The target was an anti-anti-sigma factor from Amycolatopsis.

Target sequence: MSTPFTTSLGEAPDGGRVLTLTGEIDLTNVEELRTALDLATRDVRPVTVDLTRVEYLDSSGLTSLFAYTDDHELRIVASSLLARVLNVSGLTQVADVTIVD

Starting binder: SNKEIALLVMLTLLFGGEVEKRRKESGGKKRREAEEILKIVSRFLRNFSSGKIRPEEEIIRQQRETLNLAIKYLIKYA

The two are predicted to dock like this:
């Protein structure tokens, strides 16, 4: 049984927004992801998308993240588990991606 | 839409290329799994380029399924 998908929106000490995602992202929950991204990006403040607790990210999650890079300043923090996927997709070229572990 | 399809094809080419790189570096089960994924990617790309008219929803669904096999492989062997 995979970790349940959850979203949590908070504030960073610098005044930016932090959207924390947990579990597996796929077609069963990508609309929840998009709703959370819409809320996190509703103003001009920088948004950090914290993927460090995400165990799996499929094409629907990837394309959803891409959709928010054109008009918003996104920072993405992820574990080494997703590093190759994020790099190969080219998301690292249009968002500020940091790998932590 | 044509924009969505173009993005998914580009991602499939990028992820297919990475799976091919991993196939060359791998042996045993990891290599065999990569070979199976690459057969599926190749079949999709040949069918996509064939000029056969297909419903857009079917193309997108098949494209996402194909792409997800490559993504799952790279995460499994991250």
């Amino acid at each position: 049984m995979s970790t349940p998908f959850t979203t949590s929106l908070g504030e960073a000490p610098d005044g930016g927004r932090v959207l924390t995602l947990t579990g597996e992202i796929d077609l069963t929950n990508v609309e929840e992801l998009r709703t959370a991204l819409d809320l996190a990006t509703r103003d001009v403040r920088p948004v950090t998308v914290d993927l460090t607790r995400v165990e799996y990210l499929d094409s629907s999650g990837l394309t959803s993240l891409f959709a928010y890079t054109d008009d918003h300043e996104l920072r993405i923090v992820a574990s080494s588990l997703l590093a190759r996927v994020l790099n190969v997709s080219g998301l690292t070229q249009v968002a500020d991606v940091t790998i932590v572990d | 839409s044509n924009k969505e399809i173009a993005l998914l094809v580009m991602l499939t080419l990028l992820f297919g290329g990475e799976v091919e790189k991993r196939r060359k570096e791998s042996g045993g089960k990891k290599r065999r799994e990569a070979e199976e994924i690459l057969k599926i990617v190749s079949r999709f790309l040949r069918n996509f380029s064939s000029g056969k008219i297909r419903p857009e929803e079917e193309i997108i669904r098949q494209q996402r399924e194909t792409l997800n096999l490559a993504i799952k492989y790279l995460i499994k062997y991250a």

All structures and binding effects described here were computed, and none was measured.

## Candidate 1: helices 1 and 3

The starting binder, the first template, received Leu11→Val, Leu14→Ile, Glu18→Gln and Leu67→Phe. On the target, Leu11 had rested against Ser89, Leu14 had grazed Val88 and Ser89, and Leu67 had leaned on Ser59. Glu18 had lain against Arg84 and Val88, forming a salt bridge with the arginine.

With these edits, predicted affinity fell sharply. The binder could not be placed reliably, so there were no new contacts to read. Neutralizing Glu18 may have contributed, but no edit was isolated.

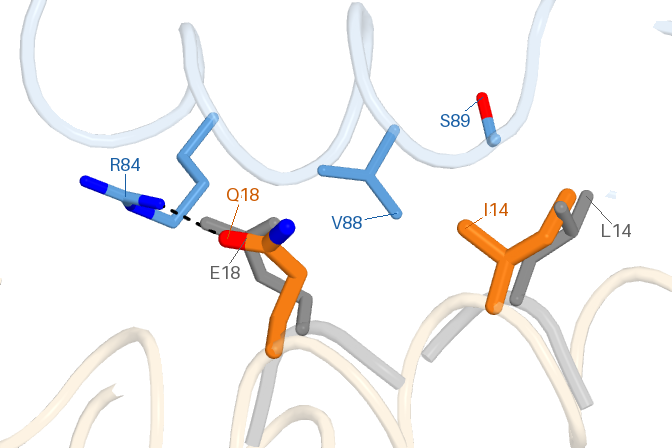
Glu18→Gln and Leu14→Ile near target Arg84, Val88 and Ser89, with old side chains gray, new ones orange and target residues blue. Each close-up shows one of several predicted models, with close polar atoms joined by dashes; the discussion ignores those that don't recur across predictions.

## Candidate 2: mostly helix 3

The edits were Leu8→Ala, Arg64→Leu, Leu67→Phe and Ile75→Leu. Leu8 had brushed target Thr63, and Leu67 had met target Ser59. Arg64 had hydrogen-bonded to both those residues, while Ile75 had nestled among the target's Tyr56, Leu81, Leu82 and Val85.

The set was predicted to be strongly affinity-reducing. Again no trustworthy pose emerged. Both candidates so far shared Leu67→Phe, which made it a suspect without establishing a cause.

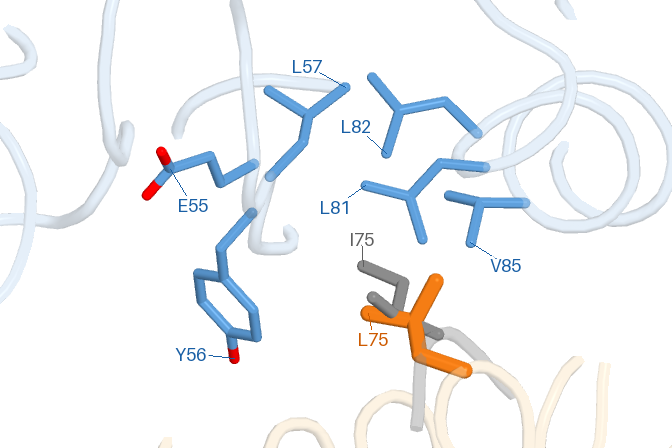
Ile75→Leu among target Tyr56, Leu81, Leu82 and Val85.

## Candidate 3: position 64

Arg64→Gln replaced the arginine that hydrogen-bonded to target Ser59 and Thr63 and sat near the like charge of target Arg34.

When this edit was applied, predicted binding stayed about flat, and the template was retained. The glutamine only skimmed the target's Leu27, Ser59 and Ser60. Either the hydrogen bonds were worth little, or relief from charge repulsion offset their loss.

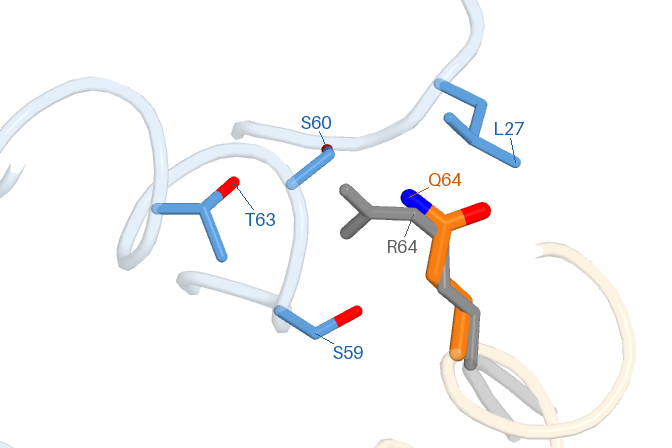
Arg64→Gln beside target Leu27, Ser59, Ser60 and Thr63.

## Candidate 4: position 50

Ser50→Gly changed a helix 2 residue with no lasting contact with the target.

The edit likely made a tighter binder, and this candidate became the template. The glycine made no steady contact either, leaving the gain unexplained by the interface. Glycine accepts backbone angles useful at helix ends, so it may have eased the binder's own fold.

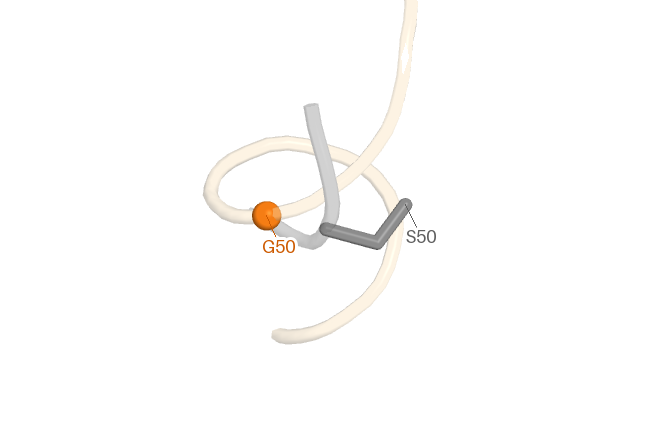
Ser50→Gly, with no target residue near enough to draw.

## Candidate 5: position 17

Gly17→Pro altered a helix 1 position that had no steady target contact.

Predicted affinity decreased. The proline also stayed clear of the target, but binder Arg64 lost its hydrogen bonds to target Ser59 and Thr63. Proline lacks the amide hydrogen a helix needs, and it probably distorted the stretch between the binder's interface residues Phe15 and Glu18.

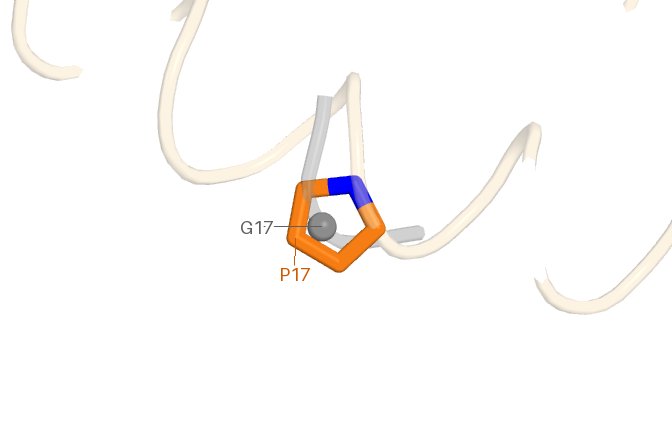
Gly17→Pro, with no target residue within drawing range.

## Candidate 6: helices 1 and 2

Met10→Arg, Arg22→Met, Lys24→Arg and Ser49→Lys came together. Only Arg22 had steadily touched the target, lying against the likewise positive Arg84.

The combination was predicted to be affinity-enhancing and became the template. Met22 kept the contact with target Arg84 without the repulsion, and Arg10 grazed target Phe66. Binder Leu14 settled against target Ser89, and binder Leu74 against target Arg84 and Val85. Removing the charge clash was a plausible explanation, though it was never tested alone.

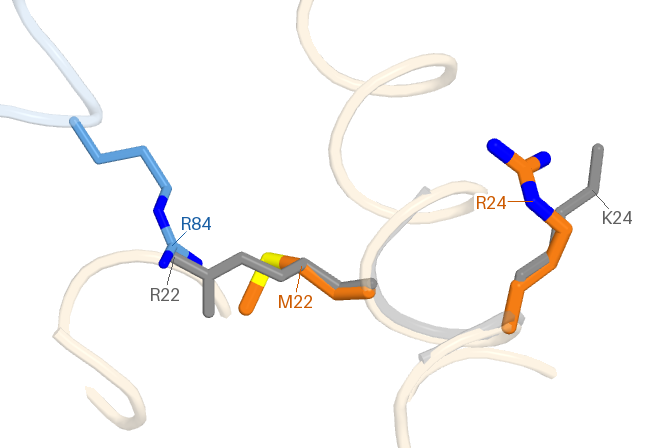
Arg22→Met and Lys24→Arg, shown with target Arg84.

## Candidate 7: position 72

Lys72→Arg exchanged a helix 3 residue that rested on target Tyr56.

With the edit in place, computed binding stayed about level, so the template stood. Arginine rested on the same ring, while binder Leu74 gained a contact with target Val88 and binder Leu14 lost its hold on target Ser89. Either long, positive side chain apparently suited the tyrosine.

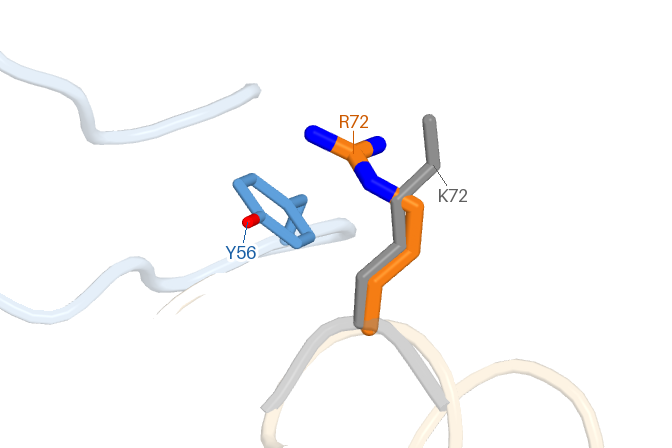
Lys72→Arg against target Tyr56.

## Candidate 8: position 63

Gln63→Ala shortened a helix 3 side chain that had no persistent target contact.

This likely made the binder tighter than the template, which it replaced. Alanine made no steady contact, and the only addition, binder Arg64 approaching the like charge of target Arg34, could hardly explain a gain. Alanine favors helices and may have steadied this one.

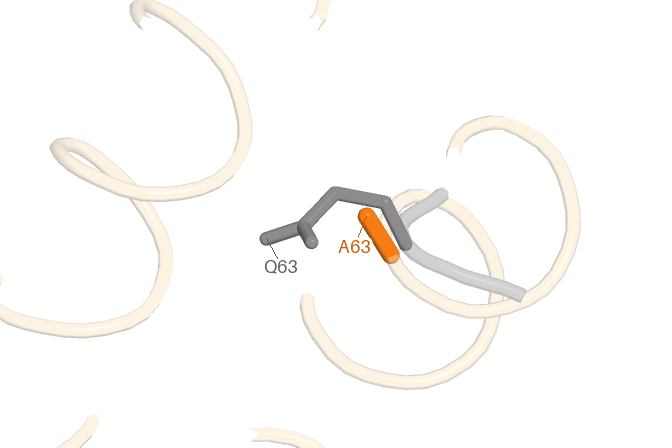
Gln63→Ala, with no target residue close enough to show.

## Candidate 9: four aromatic side chains

The edits were Leu14→Phe, Phe15→Trp, Glu18→Tyr and Leu67→His. Phe15 had sat among the target's Leu62, Val85, Val88 and Ser89, with Leu14 skimming the last two. Glu18 had paired with target Arg84, and Leu67 had touched target Ser59.

Predicted affinity dropped steeply. Phe14 pressed on target Ser89 and His67 hydrogen-bonded to target Ser59, but Trp15 missed target Val85, and Tyr18 offered target Arg84 a hydrogen bond in place of the salt bridge. Binder Arg64 and Asn68 each lost a hydrogen bond to target Ser59. The combined bulk may have unseated the helices.

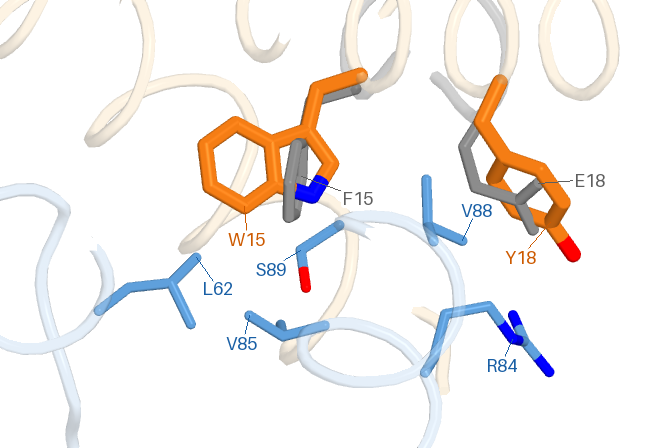
Phe15→Trp and Glu18→Tyr against target Leu62, Arg84, Val85, Val88 and Ser89.

## Candidate 10: position 15

Phe15→Ile removed the ring lodged among target Leu62, Val85, Val88 and Ser89.

The edit was predicted to be roughly affinity-neutral, and the template kept Phe15. Isoleucine made only light contact with the target's Leu62, Val88 and Ser89. A smaller hydrophobic side chain seemed sufficient for this largely nonpolar patch.

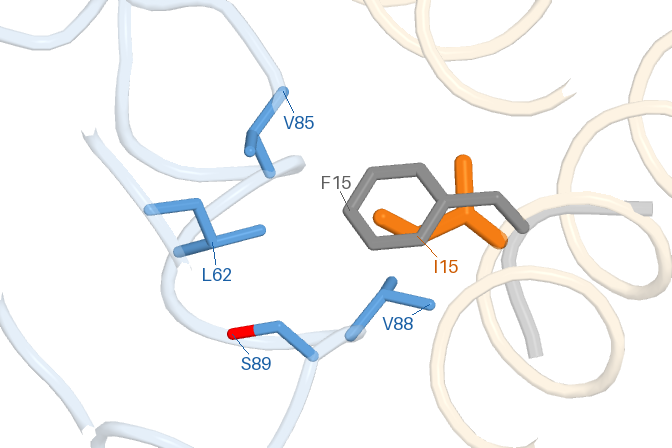
Phe15→Ile facing target Leu62, Val85, Val88 and Ser89.

## Candidate 11: four smaller side chains

This candidate combined Leu7→Asn, Arg64→His, Ile71→Val and Ile75→Ala. On the target, Leu7 had covered Thr63 and Phe66, and Arg64 had bonded to Ser59 and Thr63. Ile71 had spanned Asp58, Ser59 and Val85, and Ile75 had reached Tyr56, Leu81, Leu82 and Val85.

Once these were applied, computed binding went far down. His64 still hydrogen-bonded to target Ser59, but Asn7 scarcely reached its partners, Val71 kept only target Val85, and Ala75 only target Tyr56. The accumulated loss of nonpolar packing was the likeliest cause.

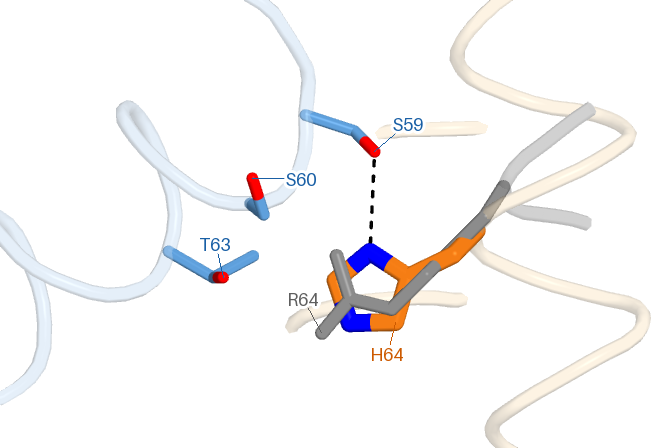
Arg64→His beside target Ser59, Ser60 and Thr63.

## Candidate 12: position 75

Ile75→Arg put a charge where isoleucine had fitted against target Tyr56, Leu81, Leu82 and Val85.

The result was likely a looser binder than the template. Arginine kept target Tyr56 and hydrogen-bonded to the backbone of target Glu55, but abandoned the three aliphatic residues. Binder Arg64 also lost its hydrogen bonds. The new polar contact apparently could not compensate for the uncovered hydrophobic surface.

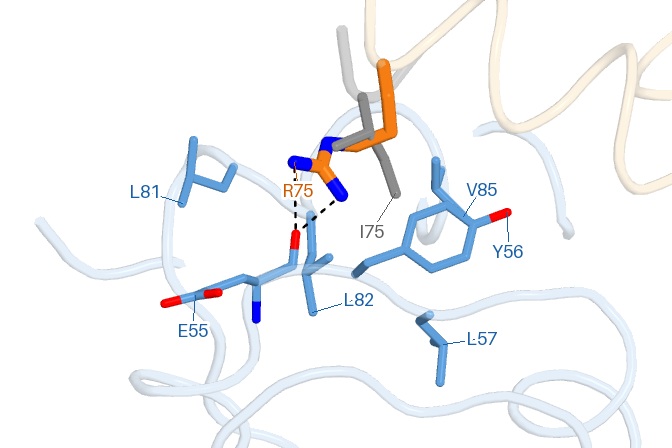
Ile75→Arg with target Glu55, Tyr56, Leu81, Leu82 and Val85.

## Candidate 13: along helix 1

The edits were Leu8→Gly, Leu11→Tyr, Phe15→Ile and Glu18→Ala. On the target, Leu8 had brushed Thr63, Leu11 had met Phe66 and Ser89, Phe15 had occupied the patch around Leu62 and Val88, and Glu18 had paired with Arg84.

Expected affinity decreased greatly. Gly8 made no steady contact, and Ile15 and Ala18 held only target Val88. Tyr11 lay on target Thr63 and Phe66, both of which binder Leu7 lost, suggesting displacement. Since Phe15→Ile alone was tolerated, the damage probably involved the other edits.

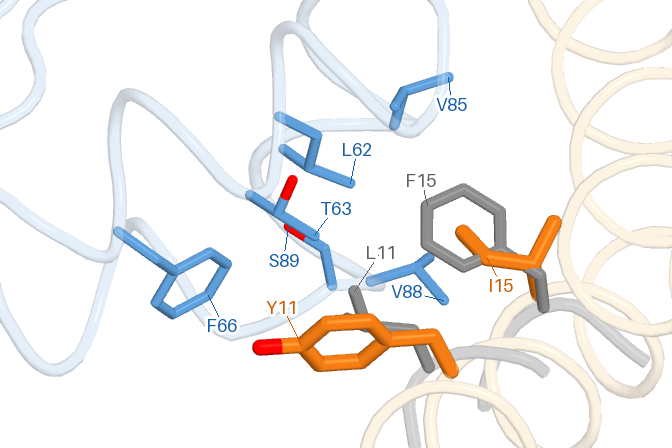
Phe15→Ile and Leu11→Tyr near target Leu62, Thr63, Phe66, Val88 and Ser89.

## Candidate 14: both contact helices

Leu14→Gln, Glu18→Leu, Leu67→Met and Ile75→Val were made together. The old residues had respectively grazed target Val88 and Ser89, paired with target Arg84, leaned on target Ser59, and filled the target's patch around Leu81.

The set was predicted to be severely affinity-reducing. Gln14 and Met67 kept their predecessors' contacts, and Leu18 lay on target Arg84 and Val88 without a salt bridge. Val75 reached only target Tyr56. Lost charge pairing and thinner packing could both have contributed.

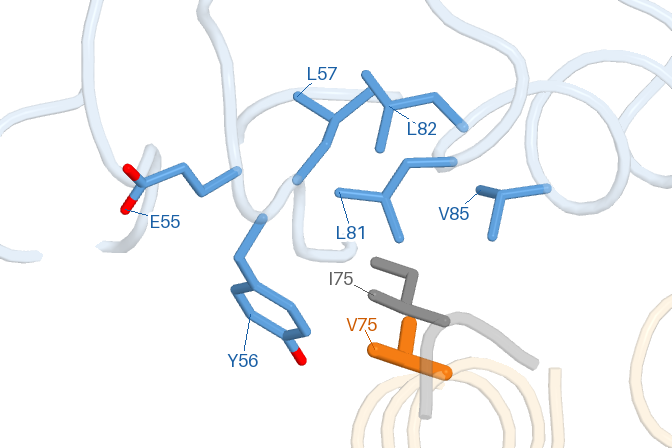
Ile75→Val, one of this candidate's edits, near target Tyr56, Leu81, Leu82 and Val85.

## Candidate 15: position 75 on its own

Ile75→Val alone trimmed one carbon from the side chain touching target Tyr56, Leu81, Leu82 and Val85.

Predicted binding went down, though less drastically than in candidate 14. Valine retained only the tyrosine, while binder Leu74 lost target Val85 and binder Ala78 lost target Leu81. Taken with the arginine result, this suggested that the site needed both nonpolar character and sufficient reach.

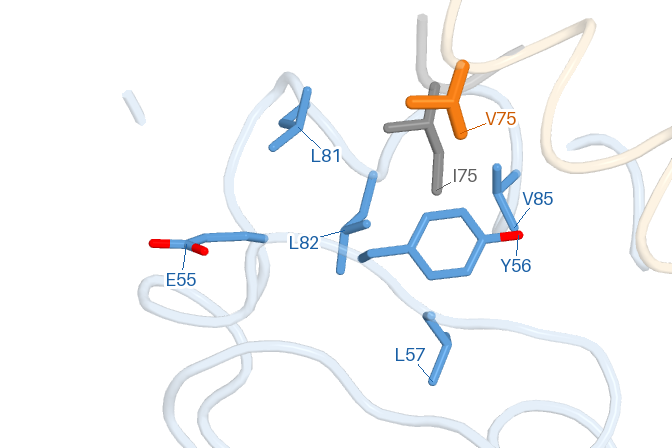
Ile75→Val alone, facing target Tyr56, Leu81, Leu82 and Val85.

## Candidate 16: a charge at position 15

Phe15→Asp placed a carboxylate where the ring had contacted target Leu62, Val85, Val88 and Ser89.

This likely made a far looser binder. Aspartate found no steady contact and the pose shifted. Binder Leu7 and Leu11 left target Phe66, and binder Glu35 formed a salt bridge with target Arg84. As isoleucine had been accepted here, the cost of burying a charge probably mattered more than losing the ring.

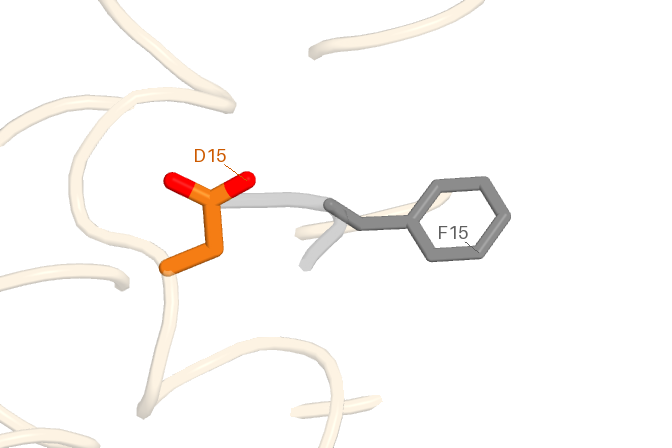
Phe15→Asp, with the old binder laid onto the new pose and no target residue near enough to draw.

## Candidate 17: position 10

Arg10→Gln changed a helix 1 residue that just grazed target Phe66.

Predicted affinity stayed about where it was, and the template was unchanged. Glutamine made no lasting contact, and binder Leu11 also slipped off target Phe66. Arg10 therefore seemed unlikely to have been essential to the gain in candidate 6.

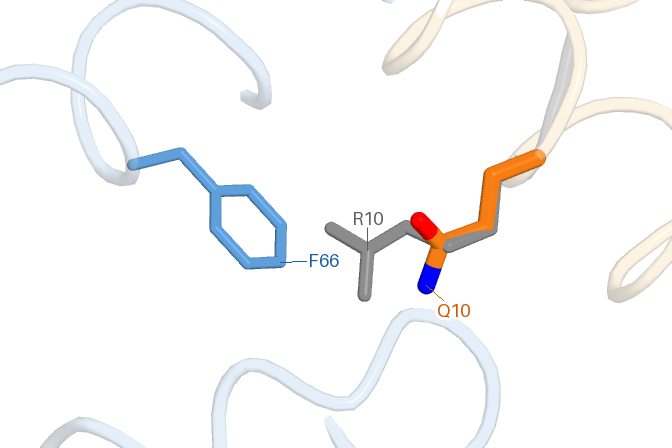
Arg10→Gln near target Phe66.

## Candidate 18: position 14

Leu14→Tyr enlarged a side chain that skimmed target Val88 and Ser89.

The edit was predicted to be about affinity-neutral and was not carried forward. Tyrosine lay against target Ser89. The position probably sat at the rim of the interface, where a ring could fit without adding much.

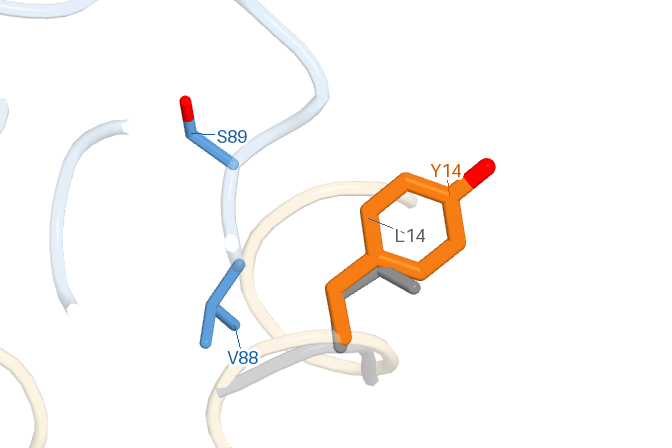
Leu14→Tyr beside target Val88 and Ser89.

## Candidate 19: position 72 revisited

Lys72→Arg was tried again, now with binder Ala63 present. The lysine had still been resting on target Tyr56.

Computed binding remained essentially flat, and the template kept its lysine. Arginine made the same contact, again suggesting that the two were interchangeable.

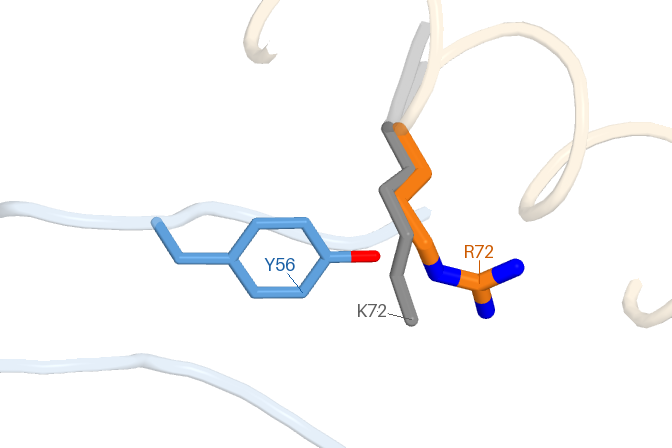
Lys72→Arg alongside target Tyr56.

## The final design

The best design was candidate 8, carrying Met10→Arg, Arg22→Met, Lys24→Arg, Ser49→Lys, Ser50→Gly and Gln63→Ala. It was predicted to bind far better than the starting binder, and its interface was modelled with confidence.

Final binder: SNKEIALLVRLTLLFGGEVEKMRRESGGKKRREAEEILKIVSRFLRNFKGGKIRPEEEIIRQARETLNLAIKYLIKYA

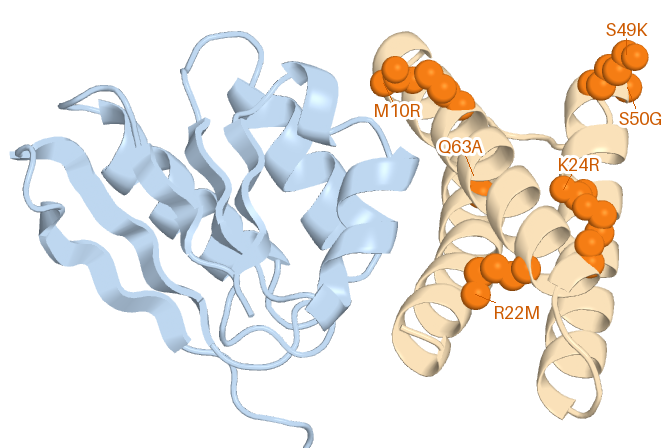
The final complex, with the target pale blue, the binder pale orange and the side chains that differ from the start as orange spheres.

## What the target wanted

The predictions favored preserving two hydrophobic contacts. Binder position 15 needed a nonpolar side chain, phenylalanine or isoleucine, facing target Leu62 and Val88, and aspartate there was very costly. Binder position 75 did best with isoleucine against target Tyr56, Leu81, Leu82 and Val85, where valine seemed too short and arginine too polar. Binder Leu7, Leu11, Leu67, Ile71 and Leu74 supplied further packing, though none was tested alone.

Near target Arg84, the predictions leaned toward glutamate at binder position 18 and an uncharged residue at 22, with the caveat that both were only changed in groups. Binder Asn68 and Arg64 hydrogen-bonded to target Ser59, although glutamine served about as well at 64. Binder positions 10, 14 and 72 also tolerated the single edits tried.

Away from the interface, the predictions favored binder Gly50 and Ala63, perhaps for their effect on the fold. They argued against proline in the middle of helix 1, and against replacing several packing residues at once, which sharply weakened predicted binding every time.